Student: Here are the two sequences.

The target, a YopX family protein from Paenibacillus oleatilyticus: MRDYKFRGRRVDNNEWVYGNVLQTGYGTYIIPYQEYAGRLPQIKVHPETVGQYTGLRDSKRTKEYPNGQEIYGGDIFPPGTRTRGEVQIVCYDLELAKYKSVPLSLYNSNAGDGGWTGYSLNPYSEVIGNVWEHPHLLEEAKSQ

The starting design, a 68-residue minibinder: SLLPPNTVRALLQLRNPSGNIVRMAVYAERADEDSPYSYEIRIEGAEESEVDEDVELLKELVESVRPQ

Backbone model:
Amino acid sequence: MRDYKFRGRRVDNNEWVYGNVLQTGYGTYIIPYQEYAGRLPQIKVHPETVGQYTGLRDSKRTKEYPNGQEIYGGDIFPPGTRTRGEVQIVCYDLELAKYKSVPLSLYNSNAGDGGWTGYSLNPYSEVIGNVWEHPHLLEEAKSQ
Amino acid sequence: SLLPPNTVRALLQLRNPSGNIVRMAVYAERADEDSPYSYEIRIEGAEESEVDEDVELLKELVESVRPQ
């Protein structure tokens, strides 16, 4: 069963907020879990920053992340042999109904998507950033 | 990206008093801004009667969303 766990960057301060998601034609909102009982506060977020927890944790092992970092849509993995030296972006594959890692070139060719072109997520790698906080990682994939 | 006008989708996860996770997937749509929403709600992990108040709160939330 897939968790309904989302993140988005608040429109008022650009900080991450985590929780349930409410999507409308007028705005996208995160509803934090801890304030659910009897109240449904909604925090407006930039819709393009919304990502879902994949249900998987990466291989990072530190005091802060003893069981690894949670992997979300829009996260970036380092280059791998399958991607021929390109960074990889976590995107949803609608056909297979799961998250995939998409090489940067295919991500760009598909307007910031391309989940169906990706590979199965690699559990032995570490998230190094995300497309919203670390745009410089998307530049490094090309010798520019 | 935003949904079409007059369309709402919500994916909620709550914890019942037994500590179990209940998941609700909501789709709501209306003909225009002056029409009531029609709701499709799927609930996993609880009976509908166990989450009546949560469903009503959710409908109030959906109804409160307005153009800026």
């Amino acid at each position: 069963m897939r968790d309904y766990k989302f993140r988005g960057r608040r429109v008022d301060n650009n900080e991450w907020v985590y929780g349930n998601v409410l999507q409308t034609g007028y705005g996208t909102y995160i509803i934090p879990y801890q304030e659910y009982a009897g109240r449904l506060p909604q925090i407006k977020v930039h819709p393009e920053t919304v990502g879902q927890y994949t249900g998987l944790r990466d291989s990072k092992r530190t005091k802060e992340y003893p069981n690894g970092q949670e992997i979300y849509g829009g996260d970036i993995f380092p280059p791998g042999t399958r991607t021929r030296g390109e960074v990889q972006i976590v995107c949803y594959d609608l056909e297979l109904a799961k998250y995939k890692s998409v090489p940067l070139s295919l991500y760009n060719s598909n307007a910031g998507d391309g989940g169906w072109t990706g590979y199965s997520l690699n559990p032995y790698s570490e998230v190094i950033g995300n497309v919203w906080e670390h745009p410089h990682l998307l530049e490094e994939a090309k010798s520019q | 990206s935003l949904l079409p006008p007059n369309t709402v989708r919500a994916l909620l996860q709550l914890r019942n008093p037994s500590g179990n996770i209940v998941r609700m997937a909501v789709y709501a749509e209306r003909a225009d801004e002056d029409s009531p929403y029609s709701y499709e709600i799927r609930i996993e992990g609880a009976e509908e009667s166990e989450v009546d108040e949560d469903v009503e709160l959710l409908k109030e939330l959906v109804e409160s969303v307005r153009p800026q």

Where do they meet?

Tutor: The binder's first strand pairs with the target strand running from N20 to T24. Its second strand covers the target's N-terminal region around Y4, its loops surround target Y26, and its helix faces the target loop carrying Y36 and L40. All structures and binding changes here are computer predictions, not laboratory measurements. Each trial makes substitutions in the parent sequence, the best binder so far, and is compared with it.

Student: What does A10T do in the first strand?

Tutor: The modelled interface deteriorates sharply. Alanine rests against target L22. Threonine keeps that contact and adds a hydrogen bond to the backbone of target V21, but binder L2 loses target Y26, and binder L11 loses its packing with target V21. A larger, branched side chain probably fits poorly here.

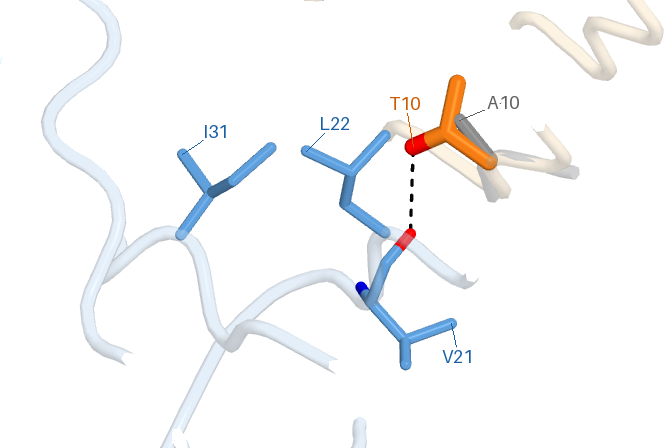
A10T beside target V21, L22 and I31, with the old side chain gray, the new one orange and target residues blue. These views use one predicted model apiece and draw its polar contacts as dashes; the text follows the consensus of the predictions, so the two can differ.

Student: And N6I/R23S, in the opening loop and second strand?

Tutor: It scores far below the parent sequence, with no reliable binding pose. N6 hydrogen-bonds to target Y26, while R23 lies against target M1 and Y4, bonds to the R2 backbone and forms a salt bridge with D3. Isoleucine cannot make the former bond and serine lacks arginine's reach and charge, so either could be responsible.

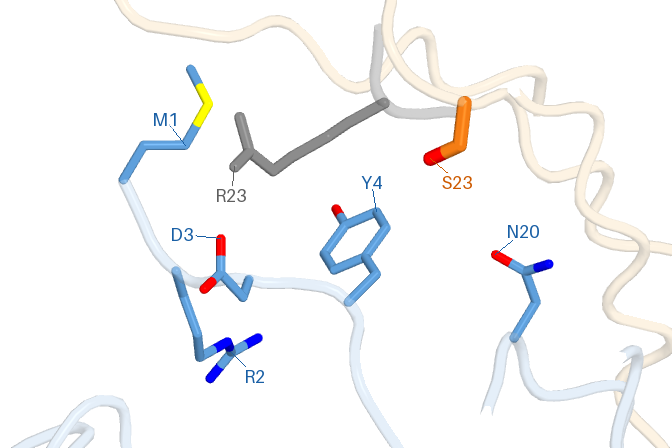
R23S laid onto the parent's pose, near target R2, D3 and Y4.

Student: How about L3M/L11R, in the opening loop and first strand?

Tutor: The modelled interface improves, and this becomes the parent sequence. Methionine preserves leucine's contacts with target Q23 and T24. Arginine retains the packing against target Y4, F6 and V21 and adds a hydrogen bond to target Q23, while binder S64 gains one to target Q42. Arginine plausibly suits this spot by combining a greasy stem with a polar tip, though the substitutions are not tested separately.

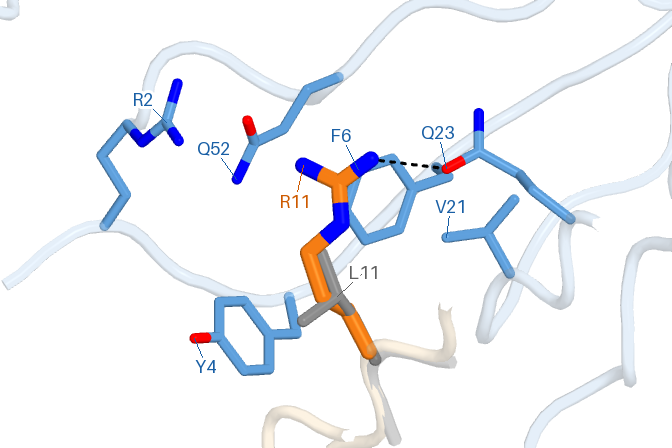
L11R among target Y4, F6, V21 and Q23.

Student: What happens with A10N in the first strand?

Tutor: The calculation strongly disfavors it and cannot place the binder with confidence. Asparagine, like threonine, is bigger and more polar than alanine. I infer that the space beside target L22 suits a small, nonpolar group.

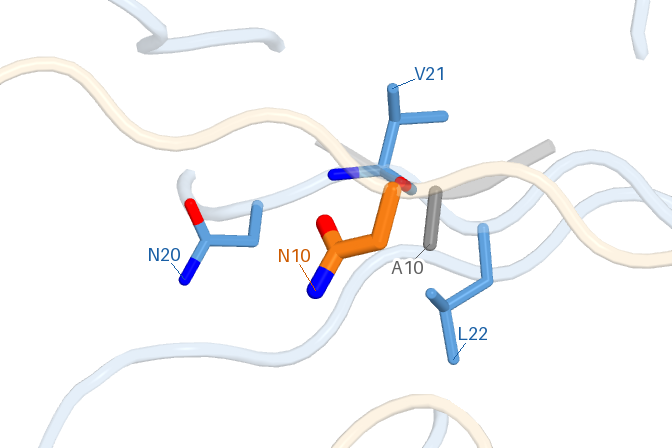
A10N beside target N20, V21 and L22.

Student: What about M3E/E53L, in the opening loop and helix?

Tutor: It is expected to reduce affinity greatly, and no dependable pose emerges. M3 nestles against target Q23 and T24, whereas E53 has no consistent target contact. Putting a charge at the packed position may be costly, but the helix substitution could matter too.

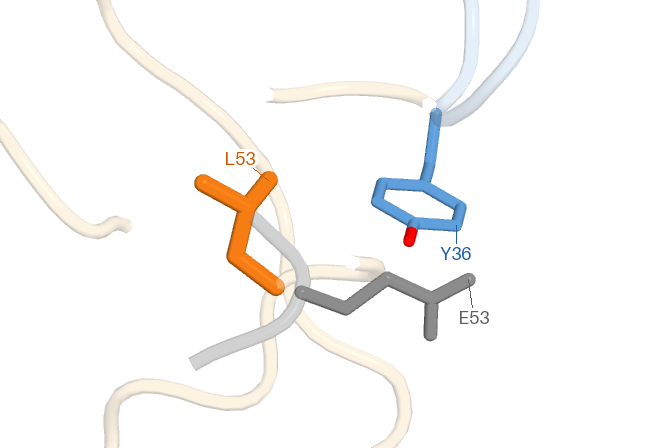
E53L laid onto the parent's pose, near target Y36.

Student: And V8H/R11L, both in the first strand?

Tutor: That scores far below the parent sequence. Histidine extends valine's contact with target T24 to Y26, while binder R30 and E33 lose their hydrogen bonds to that tyrosine. Leucine keeps the packing at position 11 but gives up the bond to target Q23. The ring may disturb the arrangement around target Y26, though I cannot divide the cost between the substitutions.

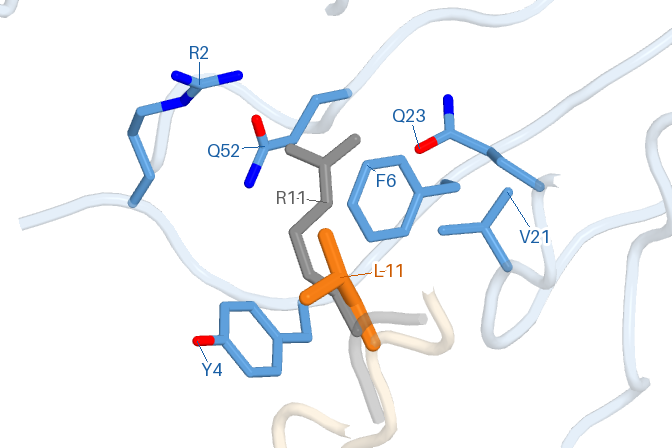
R11L among target Y4, F6, V21 and Q23.

Student: What does L57F do in the helix?

Tutor: It is expected to enhance affinity and joins M3 and R11 in the parent sequence. Leucine only grazes target G38 at this stage, whereas phenylalanine reaches target Y36. Binder L14 and R15 also engage target Q34, although binder L61 loses its packing with target I31 and Q42. Contact between the aromatic rings may help settle this target loop against the binder.

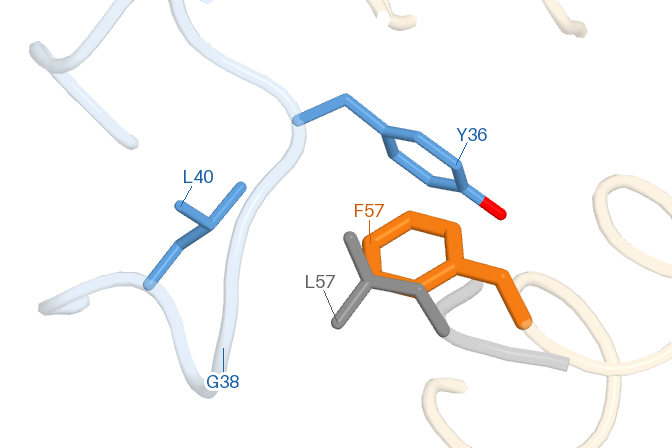
L57F near target Y36, G38 and L40.

Student: How does L14Y/R15K fare, further along the first strand?

Tutor: The modelled interface deteriorates. L14 fits against target Q34, Y36 and L40, but tyrosine merely brushes Y36. Lysine loses R15's backbone hydrogen bonds to target Q34 and Y36, and binder N16, P17 and D54 also let go of that tyrosine. Since lysine offers the same backbone as arginine, I suspect the bulkier residue at 14.

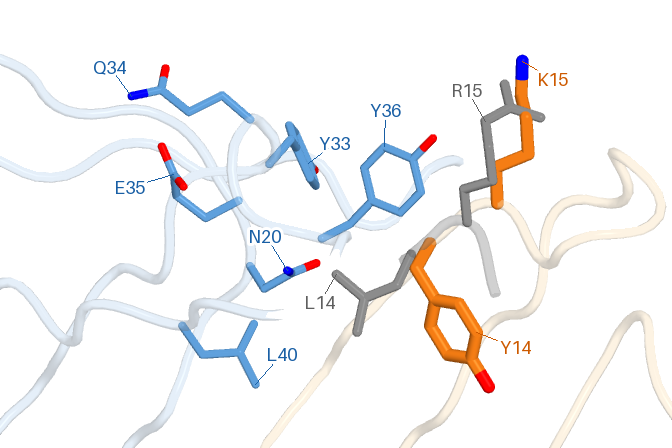
L14Y/R15K near target Q34, E35, Y36 and L40.

Student: And L12V/R23E, in the first and second strands?

Tutor: It is heavily disfavored by the calculation, leaving the pose uncertain. Valine shortens a side chain that rests on target N20. Glutamate replaces the salt-bridge partner of target D3 with a like charge. Repulsion is plausible, but the change at 12 may also contribute.

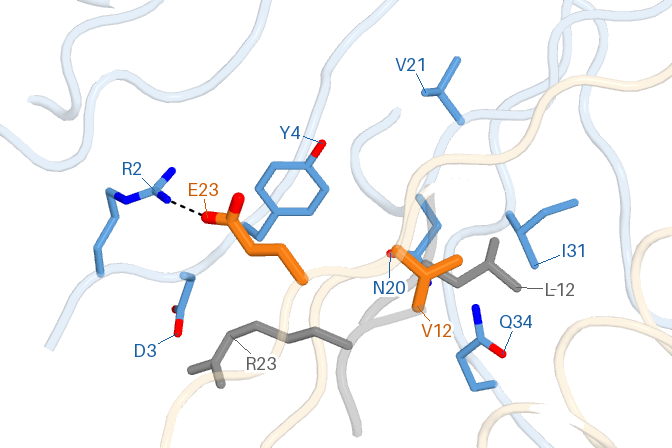
L12V/R23E near target D3, Y4 and N20.

Student: What about S1V/S64W, at the N-terminus and the helix's end?

Tutor: Predicted affinity falls steeply, and the binder has no trustworthy placement. S1 only skims target P47, as S64 does target R39. Tryptophan may be too large for its spot, but such light contacts do not establish a cause.

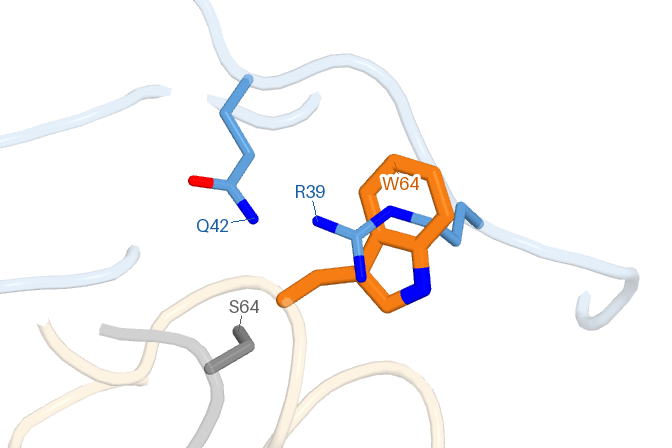
S64W laid onto the parent's pose, near target R39 and Q42.

Student: And E44L/F57Y, in the third strand and helix?

Tutor: It scores below the parent sequence. Position 44 touches target M1 either way. Tyrosine at 57 meets target L40 in place of Y36, and binder L14 and R15 lose contacts with the same loop. The added hydroxyl may redirect the ring, although F57Y is not tested alone.

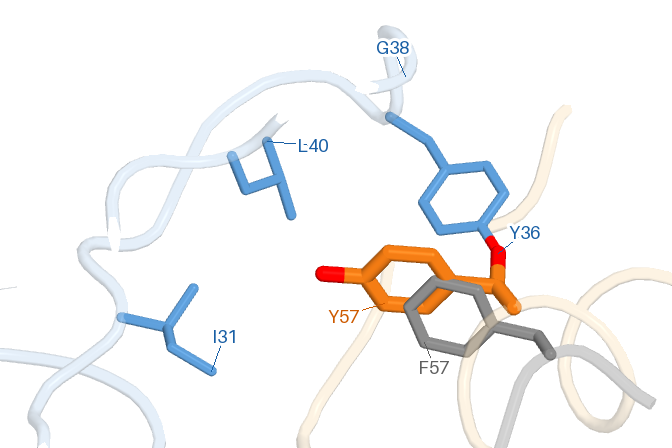
F57Y near target I31, Y36, G38 and L40.

Student: What does T7V do at the start of the first strand?

Tutor: The calculation disfavors it. Both residues make only glancing contact with target Q23, T24 and G25. Farther away, binder L14 and R15 lose target Q34, and binder N16 loses target Y36. The local contacts do not explain why replacing a hydroxyl with a methyl matters.

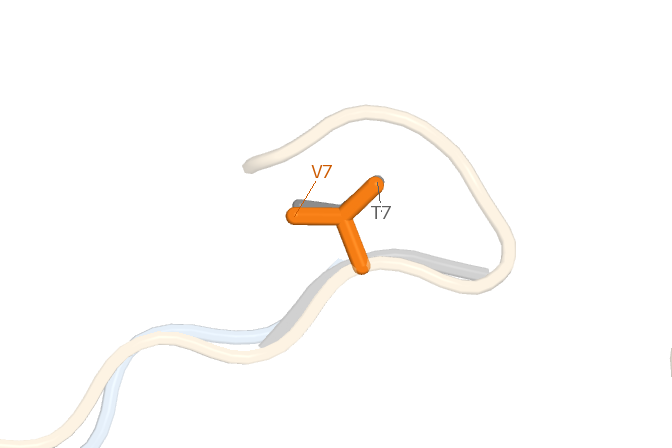
T7V, with no target residue close enough to be drawn.

Student: How about L12D/P67A, in the first strand and tail?

Tutor: The modelled interface deteriorates badly, with no convincing pose. L12 leans on target N20 and P67 on target Y26. Aspartate brings charge to a packed position, while alanine removes proline's rigid ring, so either could undermine the fit.

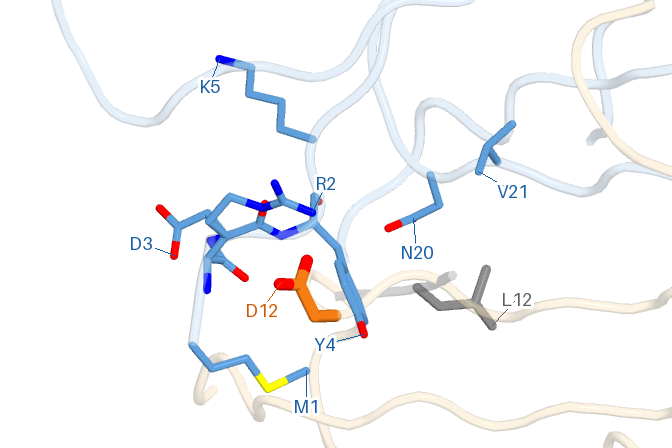
L12D laid onto the parent's pose, near target Y4, N20 and V21.

Student: And R9Y/L61P, in the first strand and helix?

Tutor: This scores well below the parent sequence, by a large margin. Tyrosine preserves R9's backbone pairing with target Q23. L61 lightly touches target L22 and Q42, whereas proline meets target L40 and makes a backbone hydrogen bond to Q42. Meanwhile, binder L14 and N16 lose target Y36. Proline may distort the helix, though its effect is not isolated.

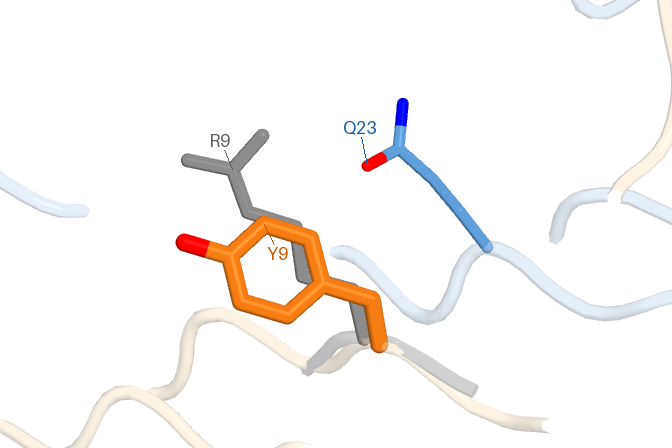
R9Y beside target Q23.

Student: What happens with Q68N at the C-terminus?

Tutor: The modelled interface is essentially unchanged, so the parent sequence stays. Glutamine just reaches target Y29 and K44, and the shorter asparagine makes no lasting contact. Those touches apparently contribute little.

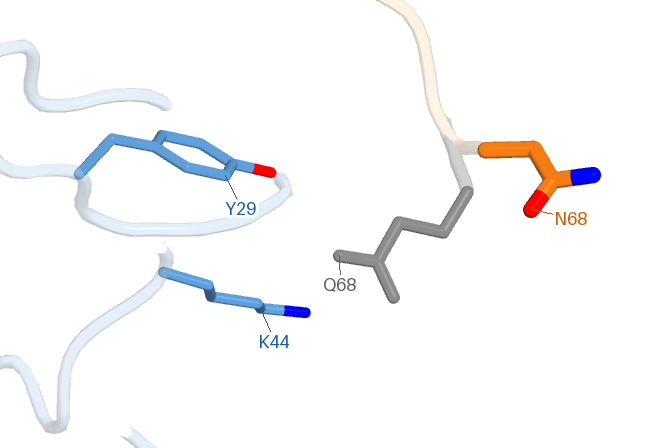
Q68N near target Y29 and K44.

Student: And S1V/R15K, at the N-terminus and in the first strand?

Tutor: It scores about level with the parent sequence and is not kept. Valine brushes target P47, as serine does, and also E48. Lysine maintains the backbone bonds to target Q34 and Y36 and adds contact with E35. This tolerance points toward S64W and L14Y as the likelier problems in the earlier pairs.

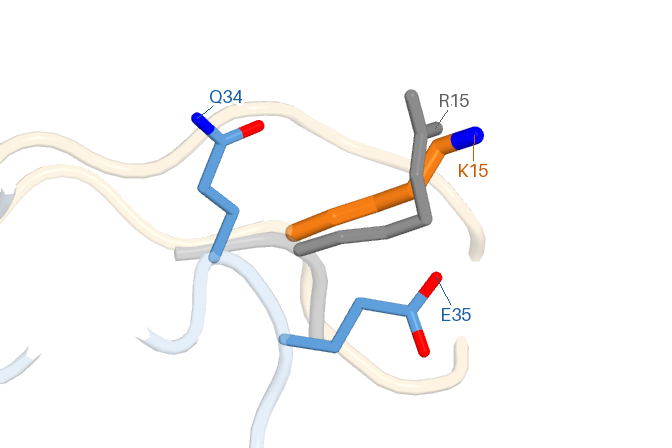
R15K beside target Q34 and E35.

Student: What about D54M in the helix?

Tutor: Predicted affinity hardly moves, and D54 stays. Methionine loses aspartate's hydrogen bond to target Y36, while binder E53 gains contact with that ring, perhaps compensating. The contacts of binder L14, R15 and N16 that disappear with T7V disappear here too, so their loss alone need not be costly.

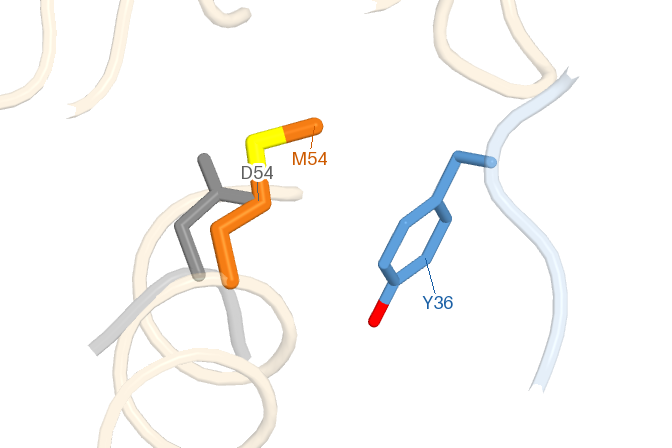
D54M near target Y36.

Student: How does L12N/E33Q fare, in the first strand and a loop?

Tutor: It is strongly disfavored, and the calculation settles on no reliable pose. Asparagine makes the side chain against target N20 polar. Glutamine removes the charge from E33, which hydrogen-bonds to target Y26. Every replacement of L12 accompanies a large predicted loss, but always alongside another substitution, so leucine's importance remains an inference.

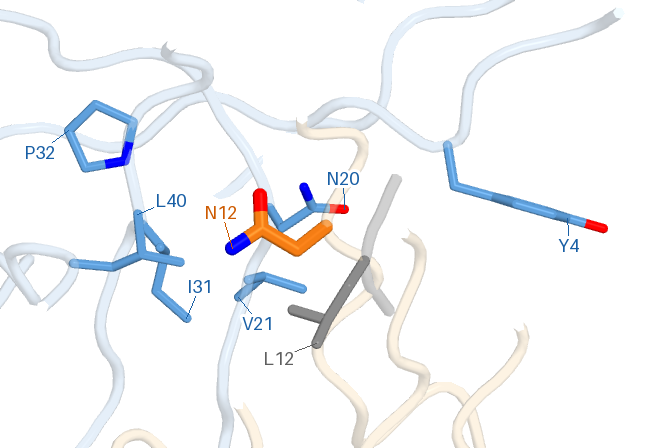
L12N near target N20, V21 and I31.

Student: And M3L/R11H, in the opening loop and first strand?

Tutor: It is expected to reduce affinity. Leucine makes the same contacts as methionine. Histidine still lies against target Y4, F6 and V21 but lacks arginine's hydrogen bond to Q23, and binder L14 and R15 lose contacts around target Q34. Neither leucine nor histidine at 11 makes the Q23 bond, which suggests that arginine's reach helps.

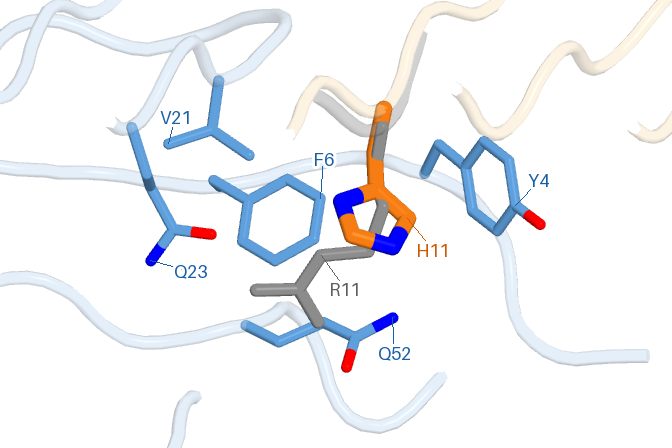
R11H among target Y4, F6, V21 and Q23.

Student: Which design comes out best overall?

Tutor: The one carrying L3M/L11R/L57F. It scores far above the starting design, and its interface is predicted with confidence.

Its sequence is: SLMPPNTVRARLQLRNPSGNIVRMAVYAERADEDSPYSYEIRIEGAEESEVDEDVEFLKELVESVRPQ

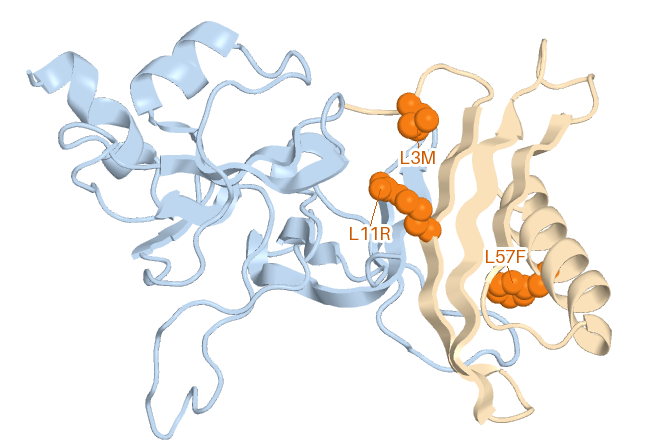
The final complex, with the target pale blue, the binder pale orange and side chains that differ from the start as orange spheres.

Student: So what does this target want from a binder?

Tutor: The predictions favor a strand paired with the target's V21 to Q23 edge through binder positions 9 and 11. Along it, they favor threonine at 7, a small alanine at 10 against target L22, and probably leucines at 12 and 14, against target N20 and the Y36 loop. Position 11 appears to suit arginine, which covers target Y4, F6 and V21 while bonding to Q23.

Around that strand, the best model has phenylalanine at 57 against target Y36, positive R23 beside target D3, and M3 against target Q23 and T24. Binder L2, E33, V65 and P67 enclose target Y26. Positions 1, 15, 54 and 68 tolerate the replacements tried.

The clearest things to avoid are larger polar residues at 10 and valine at 7. With less certainty, because they come from paired substitutions, the predictions also disfavor negative charge at 3, 12 or 23, bulky rings at 8, 14 or 64, tyrosine at 57 and proline within the helix.